# Fitting a helical minibinder to a Nostocaceae L-fucosyltransferase

A tryptophan sits in the middle of this site on an L-fucosyltransferase from Nostocaceae, lining a pocket rich in aromatic side chains. A 66-residue minibinder lays two of its helices across that pocket and the surface around it.

Target sequence, possibly one domain of the enzyme: MQNLDNFQPLAKYQENVASLISSIRKQTDIVIGVHIRQGDYQKHQGGRYFYTVEQYLKVMEDVIELFPNQKVTFLICSNNQQDPKYFQHLSYVYGNNHIIEDMYSLAKCDYIITPPSSYTMWASFYGEKPLYMIRNTTKSPKIKDFVHFYQWKGVFSYDEDWSKSFWEWTH

Starting binder: SELLRLLRRFFRLIARALERGFTPETERLLQKLLASFDEAIKGGGDNPKDLARVKRDIREFARAIQ

Structure prediction before any mutation:
């Protein structure tokens, strides 16, 4: 039994995302998704993986240095509204502020910067896009630190090998 | 790990929901499920109470997208 109404809402999400991504790519060489999450992260586990906007900015600024002679534009998706004054010195665009559209938009970026989150794990999985999970804001990321979500080790336990578990599922 | 198995279950459910389309109710349930996953991740991925919340929210989401 087919439900044609379901295609209509899904197609609209995809159309909005395609429009946003296309407009960004016309003016830049590299699109980097940034998932900023602050609200509920601050309240749980003593603020584990809570980062200030300034800490996100340091990571973003360091990442620009990895792409010399290329224009980098950040697609910023956040569960809290961020003061745009923080980003005035960068090339950036806000996402569509919609849970499904932002998930798809992150999946269509070239790279993803994120705290550990199931949301961006899905985006990395769906889009086959590398991500950098922020775990230490005092270190500058290198390009090799952007990997597919299933290649990250030690996010949940020191010895868990996500590559093997995820590989078996996909193959 | 159990968290990885739940994450794979979640990925299958999301794929099914994308194929069928979202409603306001399934979007709300997705937000709830994402929150419980993120809580489990913050707790290290092996806390039984966190995993129980993820399992509950997965079941509720799965029922809603049937």
């Amino acid at each position: 039994m087919q439900n044609l109404d379901n295609f209509q809402p899904l197609a609209k999400y995809q159309e909005n995302v395609a429009s946003l991504i296309s407009s960004i790519r016309k003016q830049t060489d590299i699109v980097i998704g940034v998932h900023i999450r602050q609200g509920d992260y601050q309240k749980h586990q003593g603020g584990r993986y809570f980062y200030t906007v300034e800490q996100y900015l340091k990571v973003m600024e360091d990442v620009i240095e990895l792409f010399p002679n290329q224009k980098v534009t950040f697609l910023i998706c956040s569960n809290n509204q961020q003061d745009p004054k923080y980003f005035q010195h960068l090339s950036y665009v806000y996402g569509n502020n919609h849970i499904i559209e932002d998930m798809y938009s992150l999946a269509k970026c070239d790279y993803i910067i994120t705290p550990p989150s199931s949301y961006t794990m899905w985006a990395s999985f769906y889009g086959e896009k590398p991500l950098y999970m922020i775990r230490n804001t005092t270190k500058s990321p290198k390009i090799k630190d952007f990997v597919h979500f299933y290649q990250w080790k030690g996010v949940f336990s020191y010895d868990e090998d996500w590559s093997k578990s995820f590989w078996e599922w996909t193959h | 790990s159990e968290l990885l198995r739940l994450l794979r279950r979640f990925f299958r459910l999301i794929a099914r929901a994308l194929e069928r389309g979202f409603t306001p109710e399934t979007e709300r349930l997705l937000q709830k499920l994402l929150a419980s996953f993120d809580e489990a991740i913050k707790g290290g991925g092996d806390n039984p109470k966190d995993l129980a919340r993820v399992k509950r929210d997965i079941r509720e989401f799965a029922r809603a997208i049937q």

All structures and binding effects here are computed, and none has been measured. Each trial makes one or more swaps in the template, meaning the best binder so far, and is judged against it.

## The target's R37 and the aromatic pocket

Trial 1 is D38V in helix 2, and it is predicted to diminish binding sharply. The binder's aspartate forms a salt bridge with target R37, packs against Y41 and hydrogen-bonds to both the side chain and backbone of S118. Valine can make none of those polar bonds, which probably explains why the variant cannot be placed reliably.

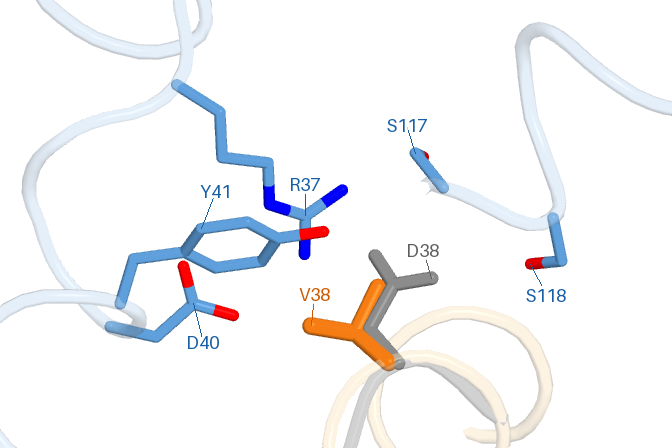
D38V laid onto the earlier design's pose, with the old side chain gray, the new one orange and target R37, Y41 and S118 blue. The close-ups each come from a single predicted structure, whose polar contacts are dashed; a bond that most other predictions lack is treated as absent in the text.

Trial 2 combines F11L in helix 1 with E39F in helix 2, and the predicted effect is strongly negative. Binder F11 normally sits among target M121, W122, F125, F149, F166 and W169, while E39 hydrogen-bonds to target H44. No trustworthy pose emerges, and either swap could be responsible.

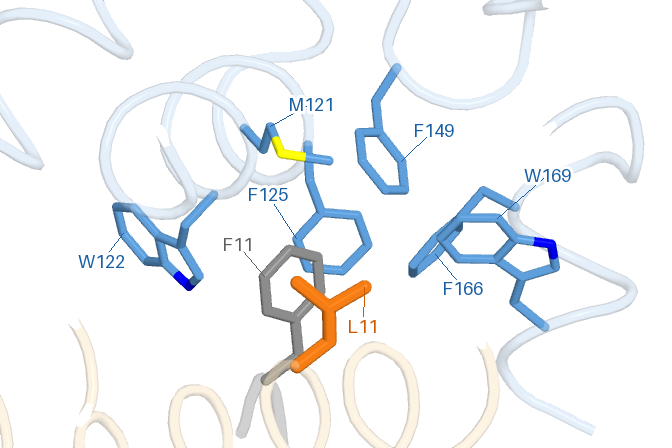
F11L with target M121, W122, F125 and F149.

Trial 3, F11Y, is expected to reduce affinity greatly. The ring stays against target W122, F125, F149 and W169 but loses M121 and F166, and binder L7 comes away from F149. A hydroxyl is costly to bury, so this greasy pocket may tolerate even that small addition poorly.

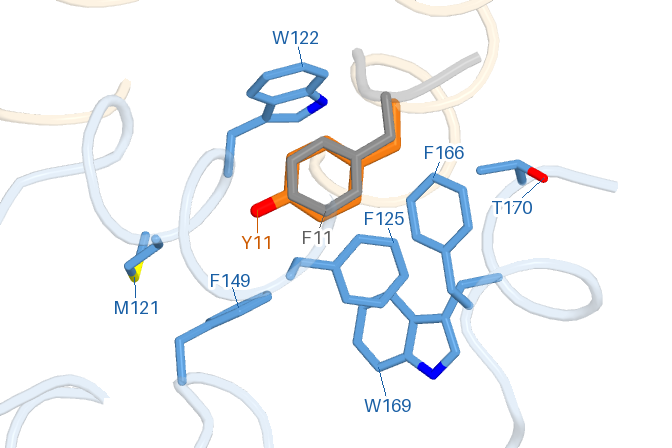
F11Y beside target M121, W122, F149 and F166.

In trial 4, F11V is predicted to be highly deleterious. There is no dependable pose to inspect, but a short, branched valine presumably cannot span the space between the target's aromatic rings as phenylalanine does.

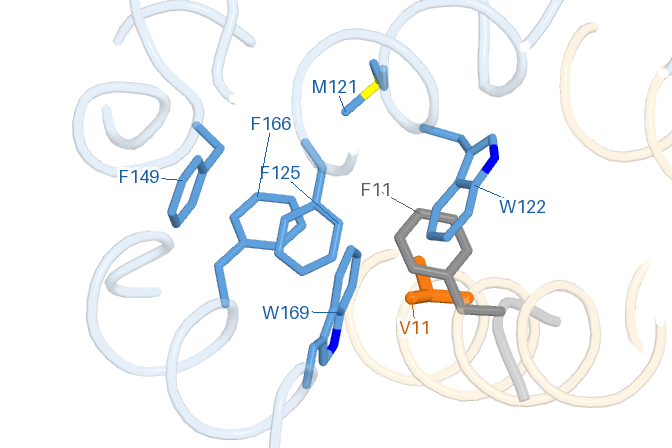
F11V among target W122, F125, F149 and W169.

## The Y13 edge and the pocket

Trial 5 makes E27T in helix 2, with a large negative predicted effect. The glutamate's hydrogen bond to target Y13 disappears, and threonine, probably too short to replace it, only grazes I99. Binder L7 and L30 also lose their packing on target F149 and I99, respectively, although binder E39 gains a backbone hydrogen bond with target Q45.

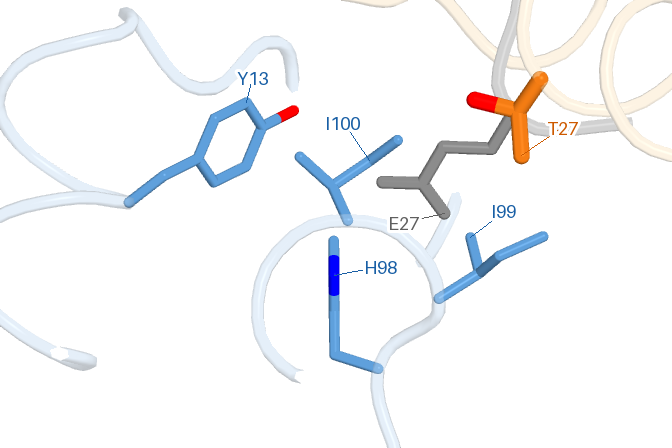
E27T near target Y13, I99 and I100.

Trial 6 tries E27Q, which is predicted to diminish binding severely. Glutamine has glutamate's length, yet it merely brushes target Y13, H98, I99 and I100. Binder T23 and P24 pick up contacts near the target's N-terminus, while L7 and F11 lose some in the pocket. Reach alone seems insufficient, perhaps because a carboxylate accepts a hydrogen bond from tyrosine better than an amide does.

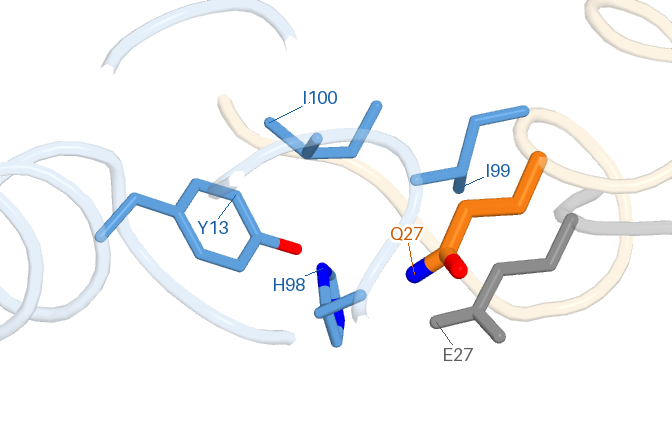
E27Q with target Y13, H98, I99 and I100.

Trial 7 pairs F11L with K42R in helix 2 and is expected to reduce affinity substantially. In the template, the lysine lies along target Y41, H44 and Q45, with hydrogen bonds involving backbone atoms to D40 and R48. The variant has no reliable pose. The loss of the F11 ring is a suspect, as in trial 2, so this says little about arginine.

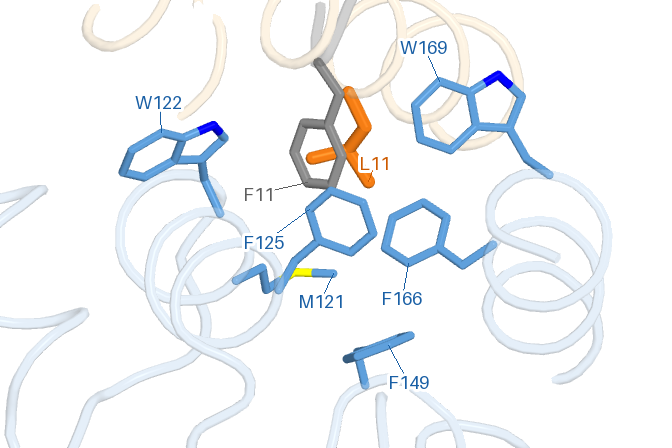
F11L surrounded by target W122, F149, F166 and W169.

For trial 8, R8E+E27Q, the predicted effect is strongly negative. Binder R8 in helix 1 rests on target W169, and glutamate lacks the cation that suits an indole face. The model again settles on no convincing pose. Since E27Q alone is predicted to be very costly, the share due to R8E is unknown.

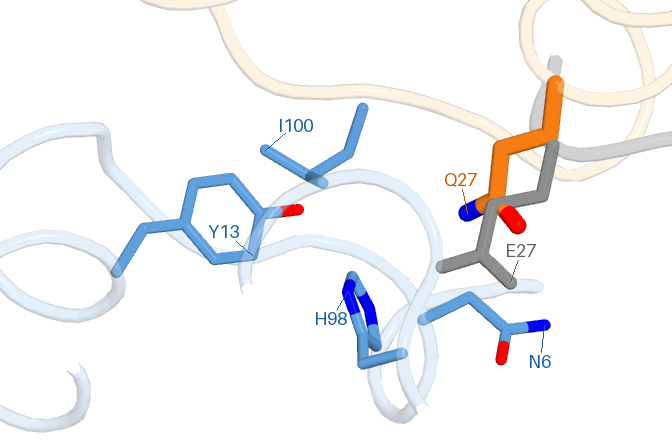
E27Q alongside target Y13, H98 and I100.

## The surface around S118 and I99

Trial 9 is F10M in helix 1, and it is predicted to be beneficial. Both side chains make only glancing contact with target S118. Elsewhere, binder F11 loses target F166 and binder E39 approaches the like-charged target D40, so the contacts do not explain the gain. F10M joins the template.

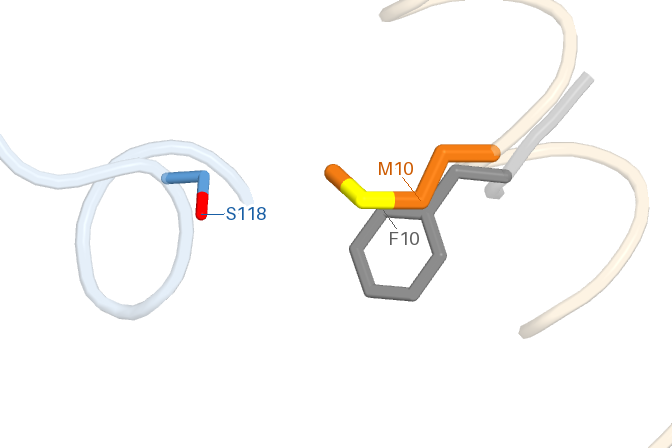
F10M next to target S118.

Trial 10 makes L34F+K42D, both in helix 2, and is expected to enhance affinity. Binder L34 packs on target S118 and Y119 at this stage, and the larger phenylalanine also reaches I99 and M103. Binder D42 trades the lysine's contacts for a salt bridge with target R37, and the close approach of binder E39 to target D40 ends. Fuller hydrophobic packing and better charge matching are both plausible, but the trial cannot separate them. Both swaps are carried forward.

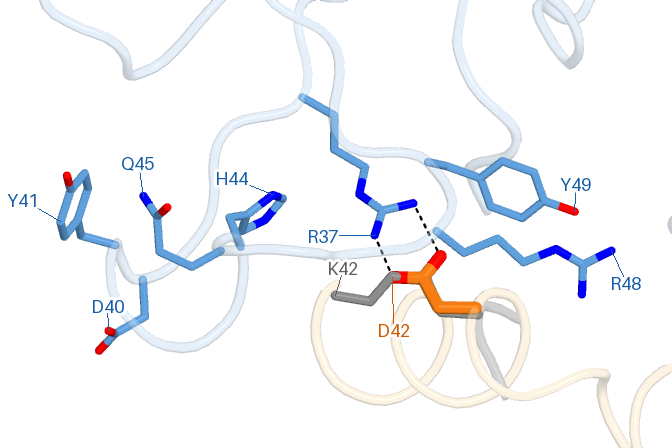
K42D with target R37, D40, Y41 and R48.

Trial 11 combines A15V in helix 1 with L30F in helix 2 and is predicted to diminish binding. Binder residue 15 moves from target F166 and T170 to W122, while residue 30 goes from skimming I99 and I100 to packing on both and on M103. However, binder F34 loses target I99 and binder F22 loses Y13. The added bulk may simply displace existing contacts.

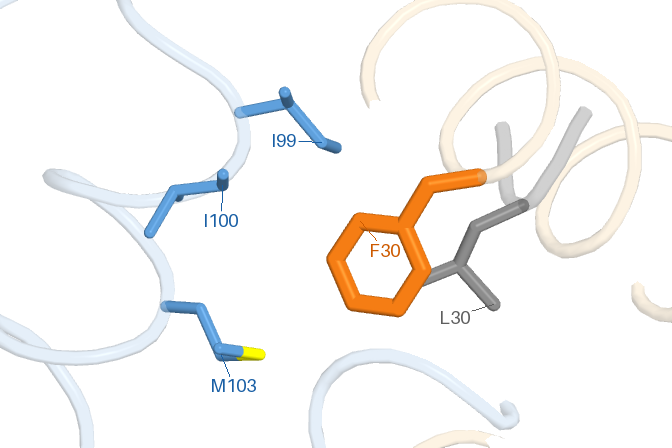
L30F against target I99, I100 and M103.

Trial 12, E27D+E39Y, is predicted to be very deleterious. The shorter aspartate keeps the hydrogen bond to target Y13 but gives up the one to H98 and the packing on I100. Binder F22 also loses a backbone hydrogen bond with target Q8. At position 39, a slight touch on target K43 becomes packing on Y41 and H44. Position 27 may need glutamate's length as well as its charge, though E39Y could contribute to the drop.

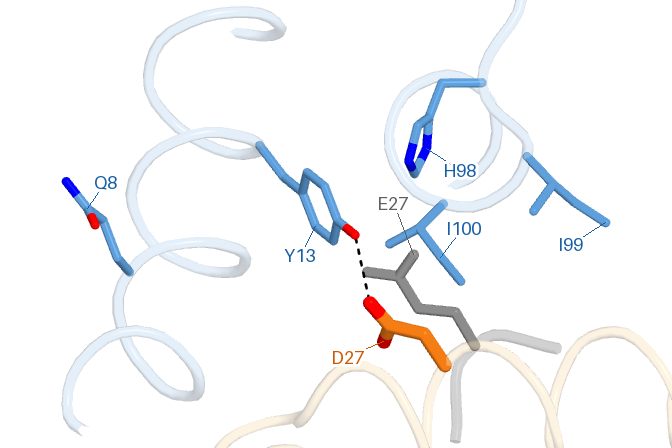
E27D near target Y13, H98 and I100.

In trial 13, I41M in helix 2 is predicted to be neutral. Methionine keeps the contact with target M121 and exchanges S117 for V155, suggesting that this spot accepts either hydrophobic shape. The template retains isoleucine.

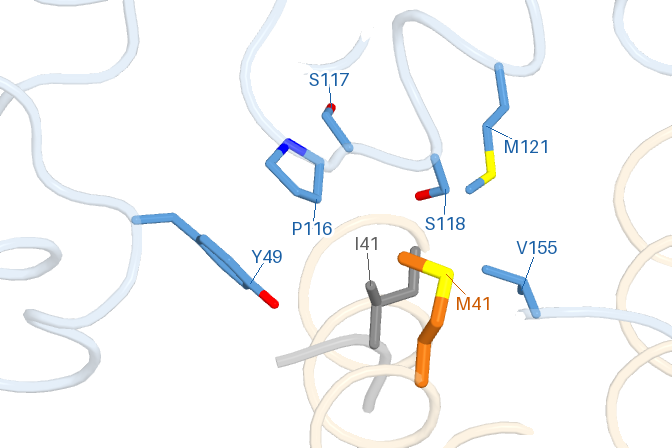
I41M with target S117, M121 and V155.

Trial 14 tests F34Q, and the predicted effect is negative. Glutamine still packs on target Y119 but loses I99, M103 and S118. That fits a patch that prefers a large nonpolar side chain, although it does not show how much L34F contributes in trial 10.

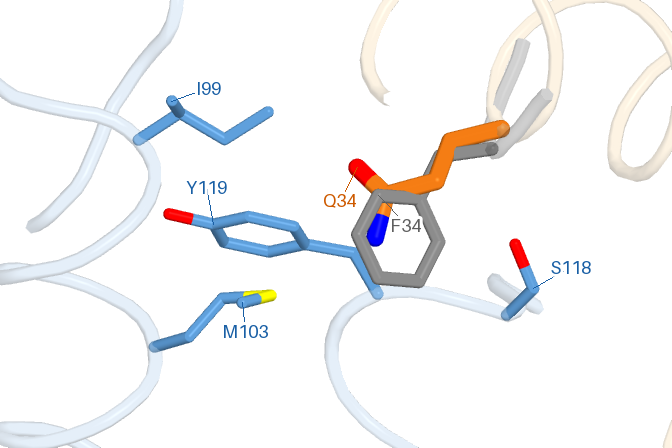
F34Q beside target I99, M103, S118 and Y119.

## The W122 pocket and its surroundings

Trial 15 puts L18F in helix 1 and F22V in the following loop, a pair expected to reduce affinity. Binder F18 keeps leucine's contacts with target M103, Y104 and W122 and adds I100. Binder V22 stays on target Y13 but loses I100 and the backbone hydrogen bond with Q8, while binder F11 slips off F149. Crowding at 18 or lost coverage at 22 could each account for the result.

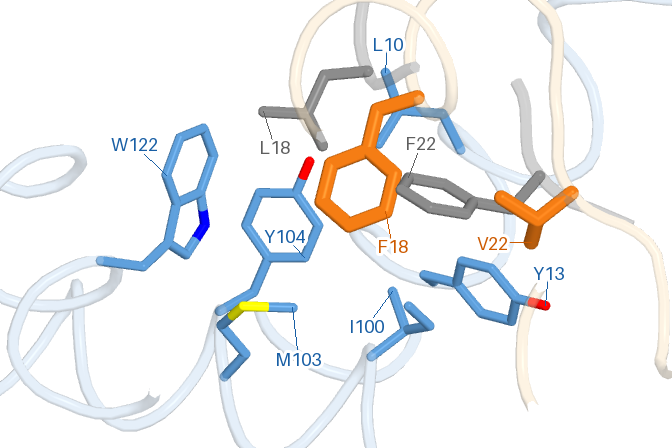
L18F+F22V with target Y13, I100, Y104 and W122.

Trial 16 is F11L by itself, and it is predicted to diminish binding greatly. Leucine packs on target W122, F166 and W169 but loses M121, F125 and F149. The binder shifts, and its L3 leaves target F156, although its R8 finds a salt bridge with target E168. With the swap isolated, the likely explanation is that leucine underfills the pocket.

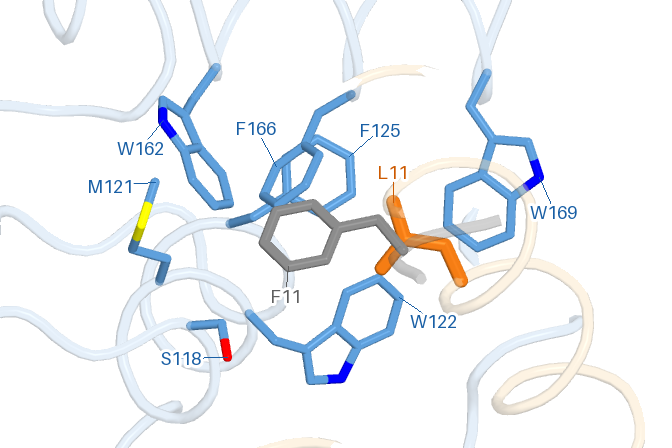
F11L among target M121, W122, F125 and W169.

Trial 17 makes F11Y+R12F in helix 1, with a strongly negative predicted effect. The tyrosine hydrogen-bonds to the target backbone at S118 and W122 and packs on M121 and W122, but loses F125, F149 and W169 as the binder shifts. Binder R12 only grazes target W169, and F12 finds no lasting partner. Satisfying the hydroxyl may pull the ring out of position, though R12F is not tested separately.

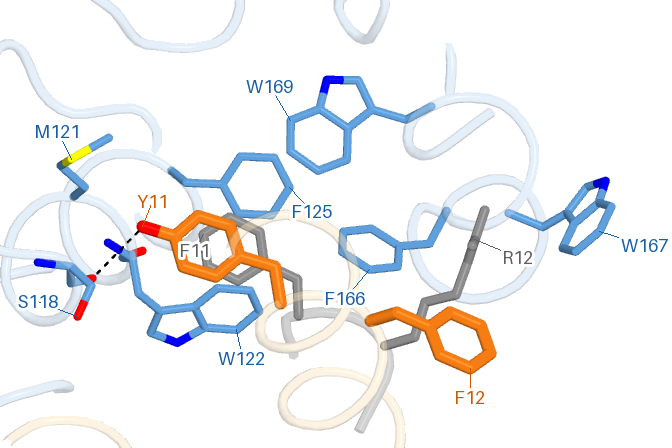
F11Y+R12F with target S118, M121, W122 and W169.

Trial 18, R8A+I41V, is expected to reduce affinity sharply. Binder R8 lies on target W162 and W169, whereas alanine touches F166 and W169. Binder V41 contacts target F156 in place of S117 and M121. Both side chains shrink, so less buried surface is a reasonable guess, but neither swap can be singled out.

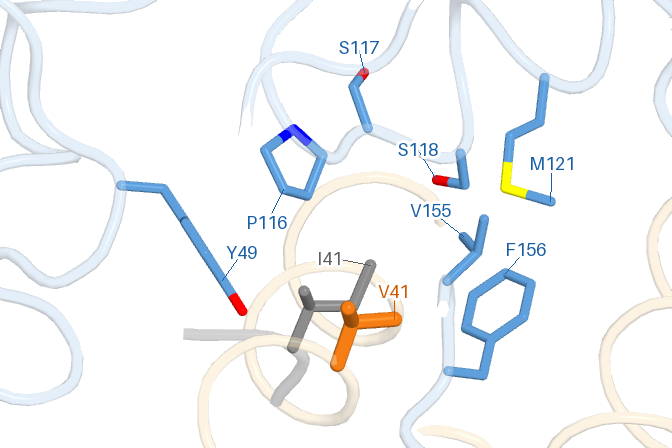
I41V near target S117, M121 and F156.

Trial 19 is L18E, which is predicted to boost binding. Leucine packs on target M103, Y104 and W122, while glutamate packs on L10 and Y126 and hydrogen-bonds to Y104 and Y126. A spot that looks hydrophobic apparently offers tyrosine hydroxyls that neither leucine nor phenylalanine can pair with. Binder E27 loses its bond to target H98 but gains packing on Y13. L18E enters the template.

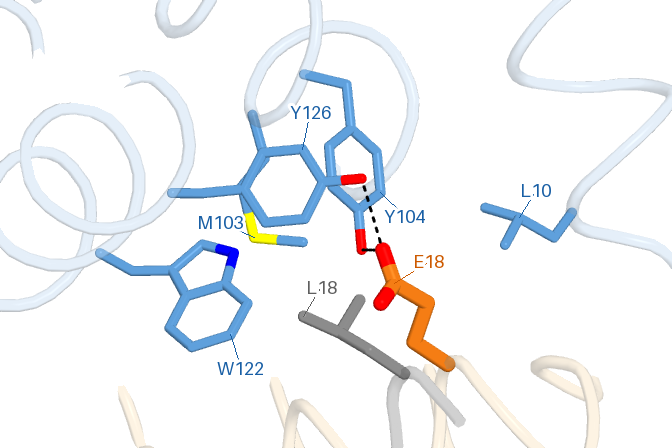
L18E with target Y104, W122 and Y126.

## What the site asks of a binder

The best design carries F10M+L18E+L34F+K42D. It is predicted to bind far better than the starting binder, with a confidently modelled interface.

Final binder: SELLRLLRRMFRLIARAEERGFTPETERLLQKLFASFDEAIDGGGDNPKDLARVKRDIREFARAIQ

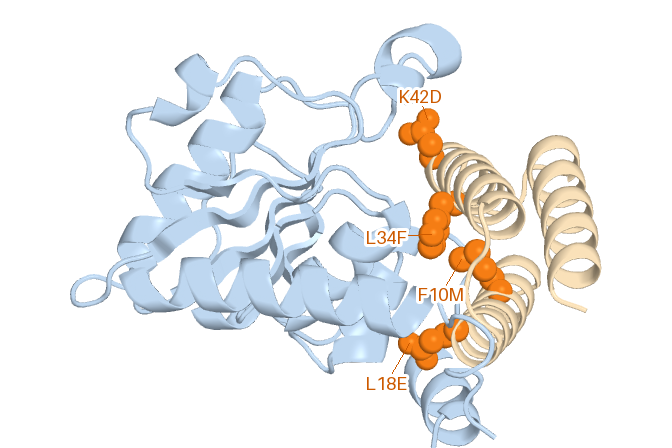
The final complex, with the target pale blue, the binder pale orange and the side chains that differ from the start as orange spheres.

The predictions favor phenylalanine at binder position 11, filling the pocket around target W122, with L3, L4, L7, R8 and I14 packed nearby. They also favor a large hydrophobe at 34 over target I99, M103 and Y119, and isoleucine or methionine at 41.

Around that core, the predictions favor well-placed carboxylates: binder D38 for target R37, S117 and S118, binder E27 for target Y13, and binder E18 for target Y104 and Y126. The case for binder M10 and D42 is less clear. The gain from M10 is unexplained, while D42 is only tested alongside L34F and its salt bridge is not among the final model's contacts.

The swaps to avoid, according to the predictions, are a smaller or hydroxylated side chain at 11, a neutral replacement for E27 or D38, and glutamine at 34. Paired trials also counsel caution about adding bulk at 15, 18 and 30 or trimming 8, 22, 27 and 41.